How does a small protein hold on to a patch of greasy side chains bordered by lysines and arginine? It has to cover the nonpolar surface while leaving the nearby charges with water or a suitable partner. That is the problem posed by this site on a phospholipid scramblase from Spiruromorpha, and the candidate is a helical minibinder of 66 residues.

The target sequence, which may be one domain of the protein, is: MSLFNQMKLSVAKALQFSTDGNIFEIPDCAALLTTDKISIKVASDTQMIKAIVDYSEHHTANFNIRFLIRDERRDKKTIMSANLISGHGFEVKNATGARVMDIKIPNSTASLSIGKIVHPLSATIYKVLYDNMETNNHRFQVHHLSSDQSLINVEKISLSVYPILKMIGILETECVYQFKRMDGIEVARVYPKIVLNGRTLILKYETMQLGMQMRAVILGTSLMLVLHDVYPDIRNALAASILRIGSGEAMNT

The starting binder is: MDLDEMFEDVDDDDKAQIADHFKEKGYTLSSLKDIVDAFNIPEARRFKRRLKRFYEELDEKYGLPQ

Predicted starting complex, target first:
């Protein structure tokens, strides 16, 4: 068998070790089925600050920043994790430590998406696209590539009291989004946790009827929103690190 | 959107840290409420009332400065 690539330099062995290596779906995230409320939190504020400062001062940063995905119904037990890696994006791991998806941002300033969800074998499964006519980038659609269908509308909700909460120091970001099926039924929401000097994001599934794929897609989209709304400085550092790798490759010819 | 959930998600450890922060900064229950009232946000009247109730909860449980 050729690993290489017929554009799938993918690890065919990893597919073989999975009982069901469907590259059109996100691998096993069964831990997401056991709760309706999770939090996304950087594991080390110091690592995040260092990366942002390095980028600000030197226009480049190398980082591998761990985020914890925790079950808010079970004393913030970590049930998954994601590593934000310079030059790459997020690598998301399930409860057993297996990589289940990568979250990547576009490498073009003219991109029509805020990011994509990529199978561990490098196939793009979902893209999160800007709404065609949204001028201020507050609406997105989750698009499934293989079926060519939009599955979820994602809409930012204005938090008009945010200035009050920020002034007194209990909210650092205005990241409030509703996730709705195309028929308009709300299936999840994302909002910041009220906490001193923190940037923890809460993801609440509004129905327990959601299957594992939809829960994983919503989690992956929420990680894009972390970069978009919660840590835009690290998103800038990540984008620069991706472009630098591309420029370095071109310059070596 | 029902934002009351945001306040219901604040656990006792977080409440204690927020109360300590308010004490360190010199906020009083009255001054925290005055800050809320200083913002002219008519569409957020219910949220502003909920926020004031949150301050009252902190004062009752942890004692804010007078």
């Amino acid at each position: 068998m050729s690993l290489f690539n017929q554009m799938k330099l993918s690890v065919a062995k990893a597919l073989q070790f999975s009982t069901d290596g469907n590259i059109f779906e996100i691998p096993d995230c069964a831990a997401l089925l056991t709760t309706d409320k999770i939090s996304i939190k950087v594991a080390s504020d110091t690592q995040m600050i260092k990366a942002i400062v390095d980028y600000s001062e030197h226009h480049t940063a190398n980082f591998n920043i761990r985020f914890l995905i925790r079950d808010e119904r079970r004393d913030k037990k970590t049930i998954m994790s994601a590593n934000l890696i310079s030059g790459h994006g997020f690598e998301v791991k399930n409860a057993t430590g297996a990589r289940v998806m990568d979250i990547k941002i576009p490498n073009s300033t003219a991109s029509l998406s805020i990011g994509k969800i990529v199978h561990p074998l490098s196939a793009t499964i979902y893209k999160v696209l800007y709404d065609n006519m949204e001028t201020n980038n507050h609406r997105f659609q989750v698009h499934h590539l293989s079926s060519d269908q939009s599955l979820i509308n994602v809409e930012k909700i204005s938090l008009s009291v945010y200035p009050i909460l920020k002034m007194i120091g209990i909210l650092e970001t205005e990241c409030v989004y509703q996730f709705k099926r195309m028929d308009g039924i709300e299936v999840a929401r994302v909002y910041p946790k009220i906490v001193l000097n923190g940037r923890t994001l809460i993801l609440k599934y509004e129905t327990m009827q959601l299957g594992m794929q939809m829960r994983a897609v919503i989690l992956g989209t929420s990680l894009m929103l972390v970069l978009h709304d919660v840590y835009p400085d690290i998103r800038n550092a990540l984008a620069a690190s991706i472009l630098r790798i591309g420029s370095g490759e071109a310059m070596n010819t | 959107m029902d934002l009351d959930e945001m306040f219901e998600d604040v656990d006792d450890d977080d409440k204690a840290q927020i109360a300590d922060h308010f004490k360190e900064k010199g906020y009083t229950l009255s001054s925290l409420k005055d800050i809320v009232d200083a913002f002219n946000i008519p569409e957020a009247r219910r949220f502003k009332r909920r926020l004031k109730r949150f301050y009252e909860e902190l004062d009752e449980k942890y004692g804010l400065p007078q």

All structures and changes in binding described here are computed, and none is measured. Each trial mutates the template, meaning the best binder so far, and is compared with it.

Problem: The first trial changes methionine 6 to tyrosine and phenylalanine 39 to valine. Met6, in the binder's first helix, lies against target Leu159, Leu171, Tyr191, Pro192 and Ile194. Phe39, in a loop, covers target Pro163, Ile164 and Met167. What follows from gaining a ring in one place and losing one in another?

Solution: Predicted binding is weaker, and the template stays. Tyr6 keeps Leu159 and Tyr191 and hydrogen bonds to target Arg189, while Val39 reaches only Ile164. Lost nonpolar cover is a likely cause, though either mutation could be responsible.

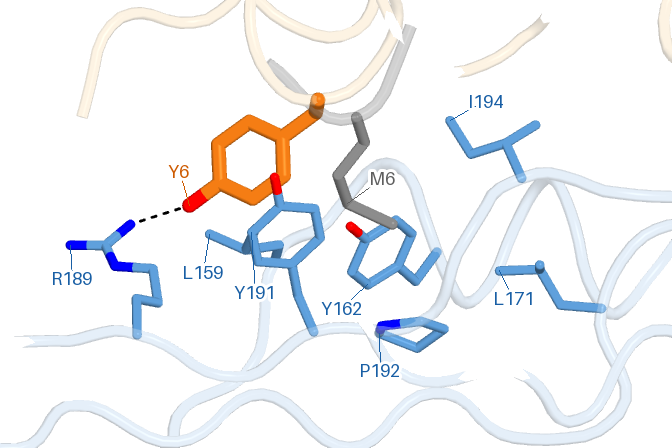
Methionine 6 to tyrosine near Leu159, Arg189, Tyr191 and Ile194, with the old side chain gray, the new one orange and target residues blue. Only one of the repeated predictions is pictured each time, with dashes for its possible hydrogen bonds; the description keeps to bonds found in a majority of the models.

Problem: Binder Phe7 rests on target Ile194, and the loop residue Asp9 makes a salt bridge with target Lys37 and both hydrogen bonds to and leans on Tyr191. What happens on changing phenylalanine 7 to tyrosine and aspartate 9 to lysine?

Solution: The design scores about level with the template, which is kept. Tyr7 only grazes target Leu165, and Lys9 only grazes Lys37 and Tyr191. A new salt bridge between binder Asp11 and target Lys193 may offset some of the loss.

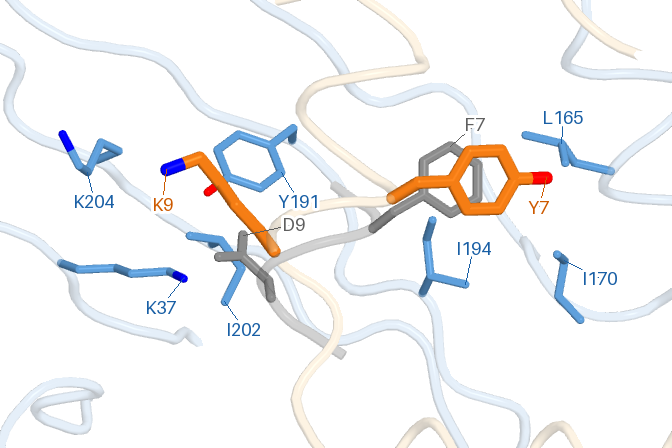
Phenylalanine 7 to tyrosine and aspartate 9 to lysine, with target Lys37, Leu165, Tyr191 and Ile194.

Problem: How does the binder fare with leucine 3 to tyrosine and aspartate 9 to isoleucine? Leu3, in the first helix, touches target Leu159, and Asp9 has its polar links to Lys37 and Tyr191.

Solution: By the model, it is less likely to bind, so neither mutation is kept. Tyr3 still touches Leu159, and Ile9 sits against target Lys37, Glu72 and Ile202. A hydrocarbon among charges may be a poor fit, but the hydroxyl of Tyr3 beside a leucine could also be at fault.

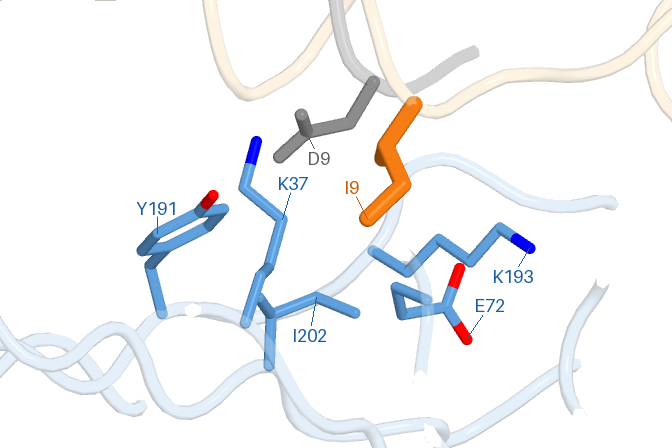
Aspartate 9 to isoleucine, with target Lys37, Glu72, Tyr191 and Ile202.

Problem: The binder's loop residue Ala44 just brushes target Ser160 and Val161, while Tyr55, in the fourth helix, lies on target Ile168. What comes of alanine 44 to phenylalanine with tyrosine 55 to leucine?

Solution: This variant scores below the template and is set aside. Phe44 settles against Ser160, Val161 and Ile164, but Leu55 finds no lasting contact, and binder His21 loses its hydrogen bond to the Ile168 backbone. The losses around Ile168 may matter, or the new ring may itself be a burden.

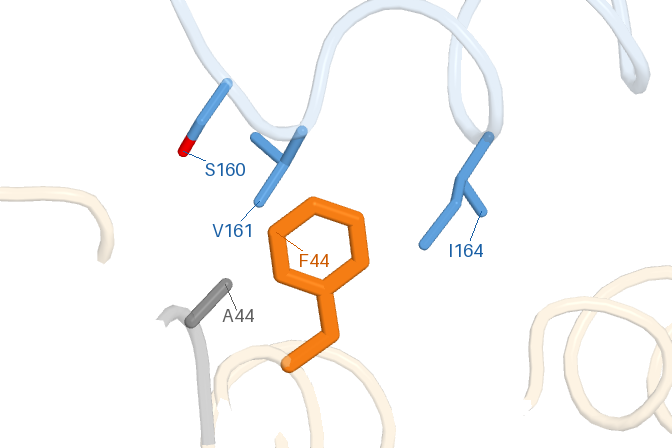
Alanine 44 to phenylalanine, with target Ser160, Val161 and Ile164.

Problem: Met1, at the binder's tip, touches target Ile157, Val176 and Tyr191, and the loop residue Glu43 skims target Ser160. What is the effect of methionine 1 to phenylalanine and glutamate 43 to arginine?

Solution: Predicted binding is stronger, and both mutations enter the template. Phe1 lies against Val176 and Tyr191, Arg43 has no stable target contact, and binder Val36 and Ile41 now meet target Ile164. A rigid ring plausibly suits the surface by Tyr191, although the charge reversal could contribute indirectly.

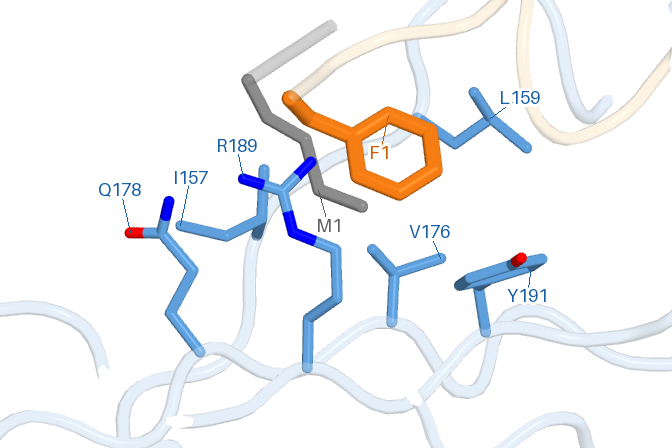
Methionine 1 to phenylalanine, with target Ile157, Val176 and Tyr191.

Problem: In this template, binder Leu3 touches target Val161, and Met6 still spans Leu159, Leu171, Tyr191, Pro192 and Ile194. How do leucine 3 to phenylalanine and methionine 6 to tyrosine work together?

Solution: The result is expected to be a stronger binder and becomes the template. Phe3 only brushes Val161, while Tyr6 covers Leu159, Tyr191, Pro192 and Ile194. Elsewhere, binder Asp11 pairs with target Lys193. Tyr6 keeps more nonpolar contact than in the first trial, suggesting that its value depends on the accompanying residues.

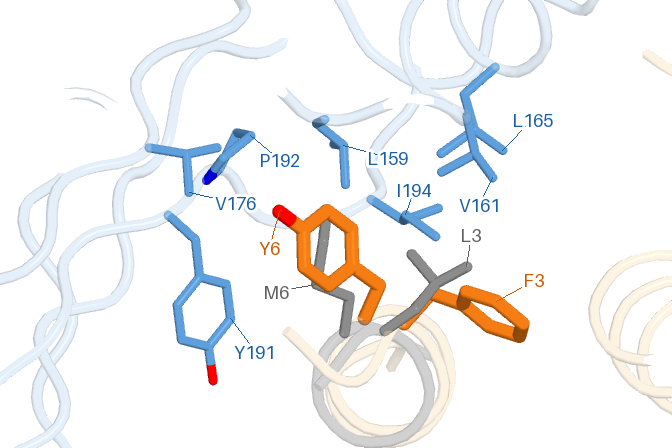
Leucine 3 to phenylalanine and methionine 6 to tyrosine, with target Leu159, Val161, Tyr191, Pro192 and Ile194.

Problem: Glu5, in the binder's first helix, forms a salt bridge with target Lys204, and Phe39 covers target Pro163, Ile164 and Met167. Where do glutamate 5 to tyrosine and phenylalanine 39 to valine leave the design?

Solution: It scores far below the template, which stands. Tyr5 touches target Arg189, Tyr191, Lys204 and Glu206, hydrogen bonding to the last, but the salt bridge is gone and Val39 again reaches only Ile164. Both trials with Val39 fall short, which suggests that the ring is needed there without proving it.

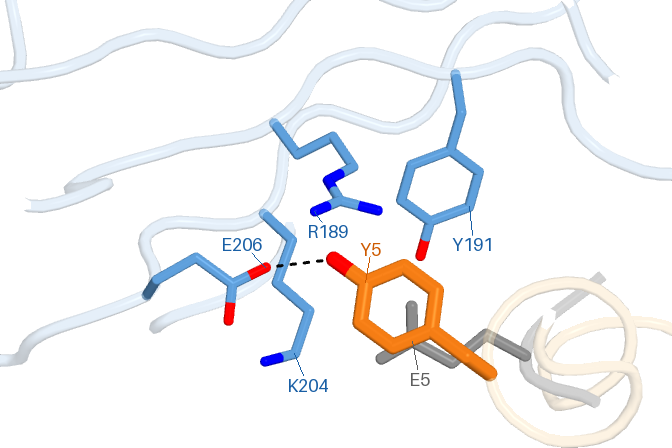
Glutamate 5 to tyrosine, with target Arg189, Tyr191, Lys204 and Glu206.

Problem: Binder Phe1 now rests on target Arg189 and Tyr191, and Phe3 grazes Val161. What does adding a hydroxyl to each ring do, through phenylalanine 1 to tyrosine and phenylalanine 3 to tyrosine?

Solution: Predicted binding is much weaker, and the phenylalanines stay. Tyr1 touches and hydrogen bonds to Arg189 but leaves Tyr191, Tyr3 makes no lasting contact, and binder Tyr6 loses target Ile194. The hydroxyls may pull this end of the binder away from its nonpolar seat.

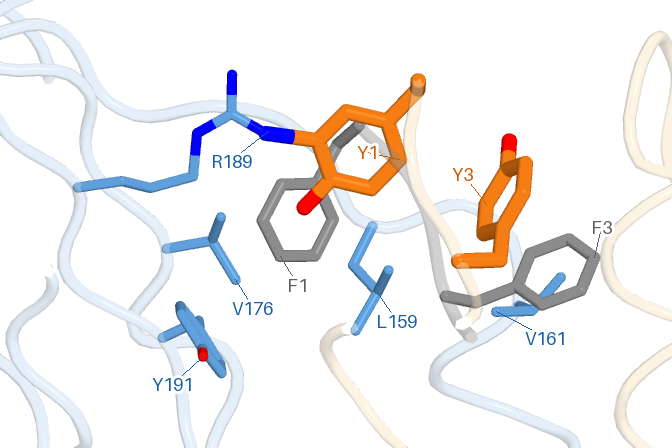
Phenylalanine 1 to tyrosine and phenylalanine 3 to tyrosine, with target Val161, Arg189 and Tyr191.

Problem: Ile18, in the binder's second helix, touches target Ile170, and Leu32, in the third, touches Ile168. What results from isoleucine 18 to glutamine and leucine 32 to phenylalanine?

Solution: The model makes this variant far less likely to bind, and it is dropped. Gln18 leaves Ile170 for target Val195 and a hydrogen bond to the Leu196 backbone. Phe32 stays on Ile168, but His21 loses its backbone bond there. The new polar link probably cannot repay the lost cover on Ile170, and the larger ring may also crowd its neighbours.

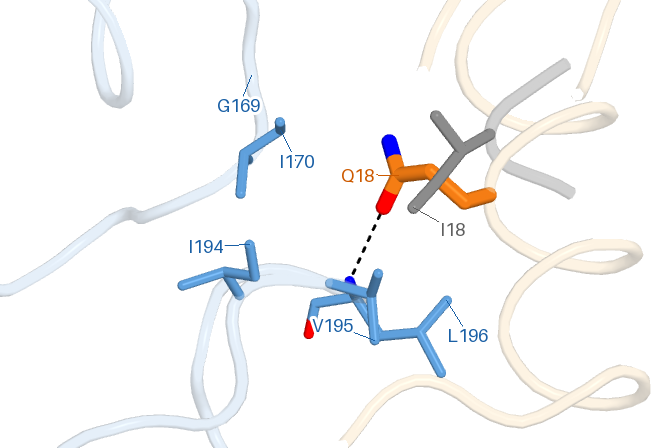
Isoleucine 18 to glutamine, with target Ile170, Val195 and Leu196.

Problem: The binder's loop residue Asp11 bridges target Lys76 and Lys193, and Gln17, in the second helix, rests on target Leu196. How does the design respond to aspartate 11 to serine and glutamine 17 to aspartate?

Solution: A much weaker binder is expected, so the template is unchanged. Ser11 merely skims Lys76, and Asp17 hardly reaches Leu196. The likely reading is that an acid has left the lysines that suit it while another has appeared beside a leucine that offers it nothing.

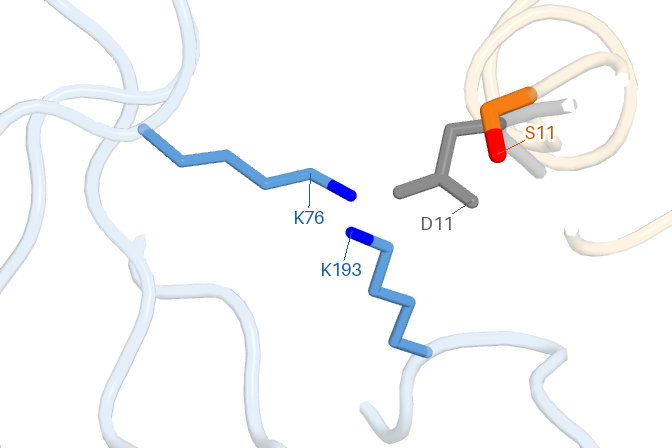
Aspartate 11 to serine, with target Lys76 and Lys193.

Problem: In the binder's fourth helix, Phe47 lies against target Val161, Ile164 and Leu165, while Asp59 has no regular target contact. What is the outcome of phenylalanine 47 to alanine and aspartate 59 to phenylalanine?

Solution: The design scores above the template and replaces it. Ala47 only brushes Ser160 and Val161, and Phe59 makes no lasting contact, so the mutated side chains do not explain the gain directly. However, binder Phe3 now reaches target Leu159, Phe7 reaches Leu165, and Tyr6 hydrogen bonds to the Pro192 backbone. Removing a bulky ring may let the first helix settle closer.

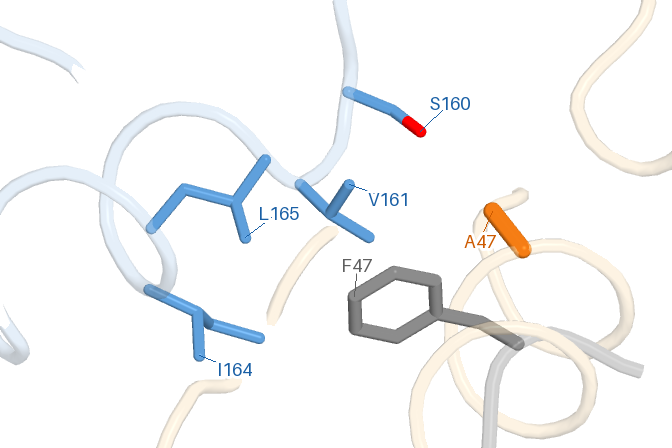
Phenylalanine 47 to alanine, with target Ser160, Val161, Ile164 and Leu165.

Problem: Ile35, in the binder's third helix, lightly touches target Ile164, Met167 and Ile168, and Ala44 brushes Ser160. What about isoleucine 35 to leucine with alanine 44 to phenylalanine?

Solution: This variant is far less likely to bind, by the model, and is not kept. No reliable bound arrangement emerges, so there are no new contacts to explain the drop.

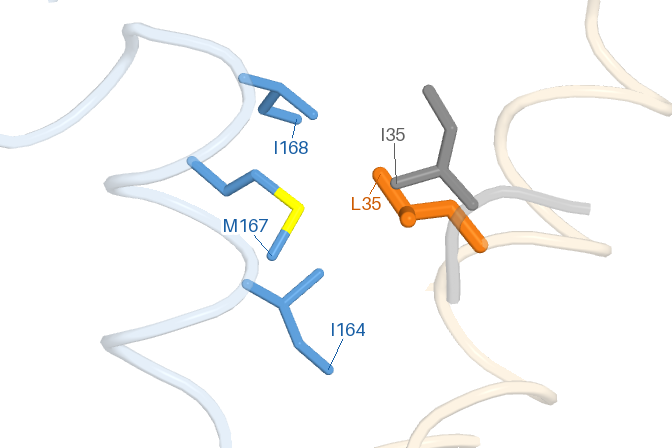
Isoleucine 35 to leucine, with target Ile164, Met167 and Ile168.

Problem: What if alanine 44 to phenylalanine comes with glycine 63 to aspartate? Ala44 skims target Ser160, and Gly63, in the binder's tail, has no consistent target contact.

Solution: Predicted binding is again much weaker, and the template holds. Phe44 presses on Ser160, Asp63 stays clear of the target, and binder Ile41 loses both Ser160 and Ile164. The ring may be displacing its own loop, though replacing a flexible glycine could also cost something.

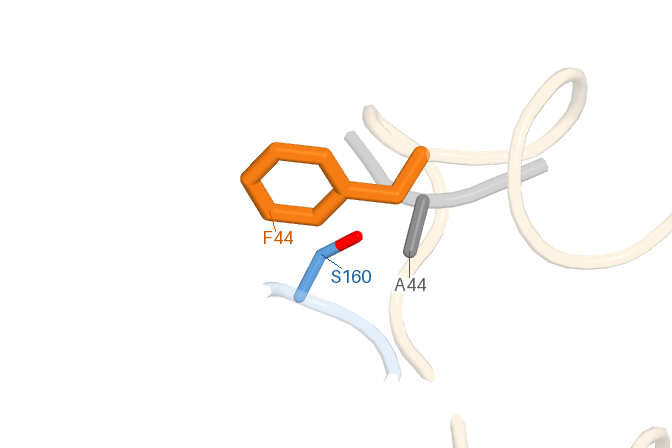
Alanine 44 to phenylalanine, with target Ser160.

Problem: Gln66, at the end of the binder chain, has no regular contact with the target. How does glutamine 66 to arginine fare alongside alanine 44 to phenylalanine, at the position next to target Ser160?

Solution: The pair scores far below the template and is discarded. The model cannot place the binder with confidence. Since position 66 lies off the interface, Phe44 is the likelier cause.

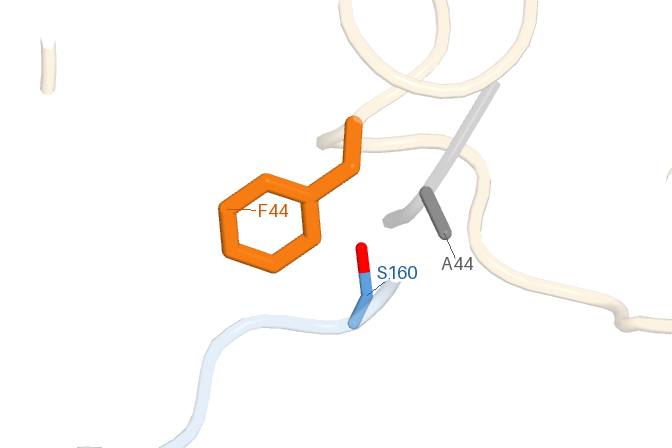
Alanine 44 to phenylalanine beside target Ser160.

Problem: The binder's loop residue Ile41 rests on target Ser160 and Ile164, near where Ala44 brushes Ser160. What happens when isoleucine 41 to serine accompanies alanine 44 to phenylalanine?

Solution: The variant is expected to be a far weaker binder, and the template remains. Its position on the target is too uncertain to assign contacts. Every design with Phe44 falls behind its template, whatever the partner mutation, which suggests that a ring is poorly tolerated here, although it is never tried alone.

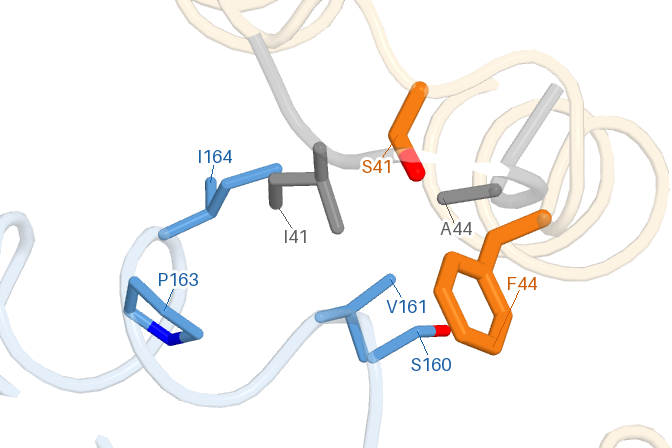
Isoleucine 41 to serine and alanine 44 to phenylalanine, with target Ser160, Val161 and Ile164.

The best design overall carries methionine 1 to phenylalanine, leucine 3 to phenylalanine, methionine 6 to tyrosine, glutamate 43 to arginine, phenylalanine 47 to alanine and aspartate 59 to phenylalanine. It scores far above the starting binder, and its interface is modelled with confidence.

Its sequence is: FDFDEYFEDVDDDDKAQIADHFKEKGYTLSSLKDIVDAFNIPRARRAKRRLKRFYEELFEKYGLPQ

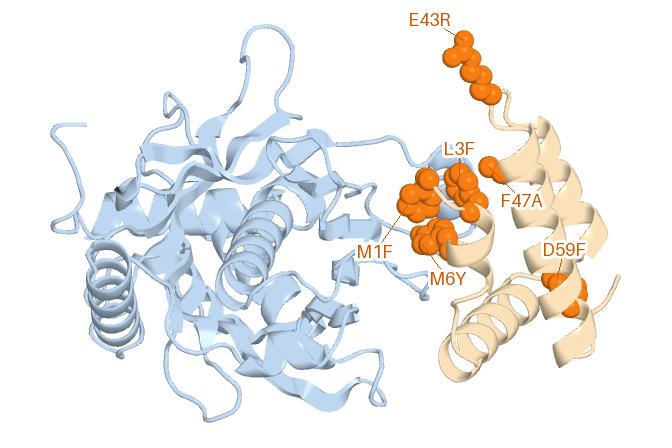
The whole final complex, with the target pale blue, the binder pale orange and the side chains that differ from the start as orange spheres.

What does this target want from a binder? Because the mutations come in pairs, the preference at any one position is an inference. The predictions favor an aromatic cluster at the start of the chain, with Phe1, Phe3, Tyr6 and Phe7 spread over target Leu159, Val161, Leu165, Val176, Tyr191 and Ile194. They also favor nonpolar cover along the target's helix and the loop after it: binder Phe39 and Ile41 around Ile164, Phe22 and Tyr55 on Ile168, and Ile18 on Ile170.

At the rim, the favored design keeps acids facing lysines, with binder Glu5, Asp9, Asp11 and Asp14 paired with target Lys204, Lys37, Lys76 and Lys193 respectively, although position 9 accepts lysine in one pairing. Small side chains appear to suit binder positions 44 and 47. The predictions argue against a ring at 44, valine at 39, hydroxyls on the rings at 1 and 3, and trading a salt bridge or nonpolar cover for a new hydrogen bond.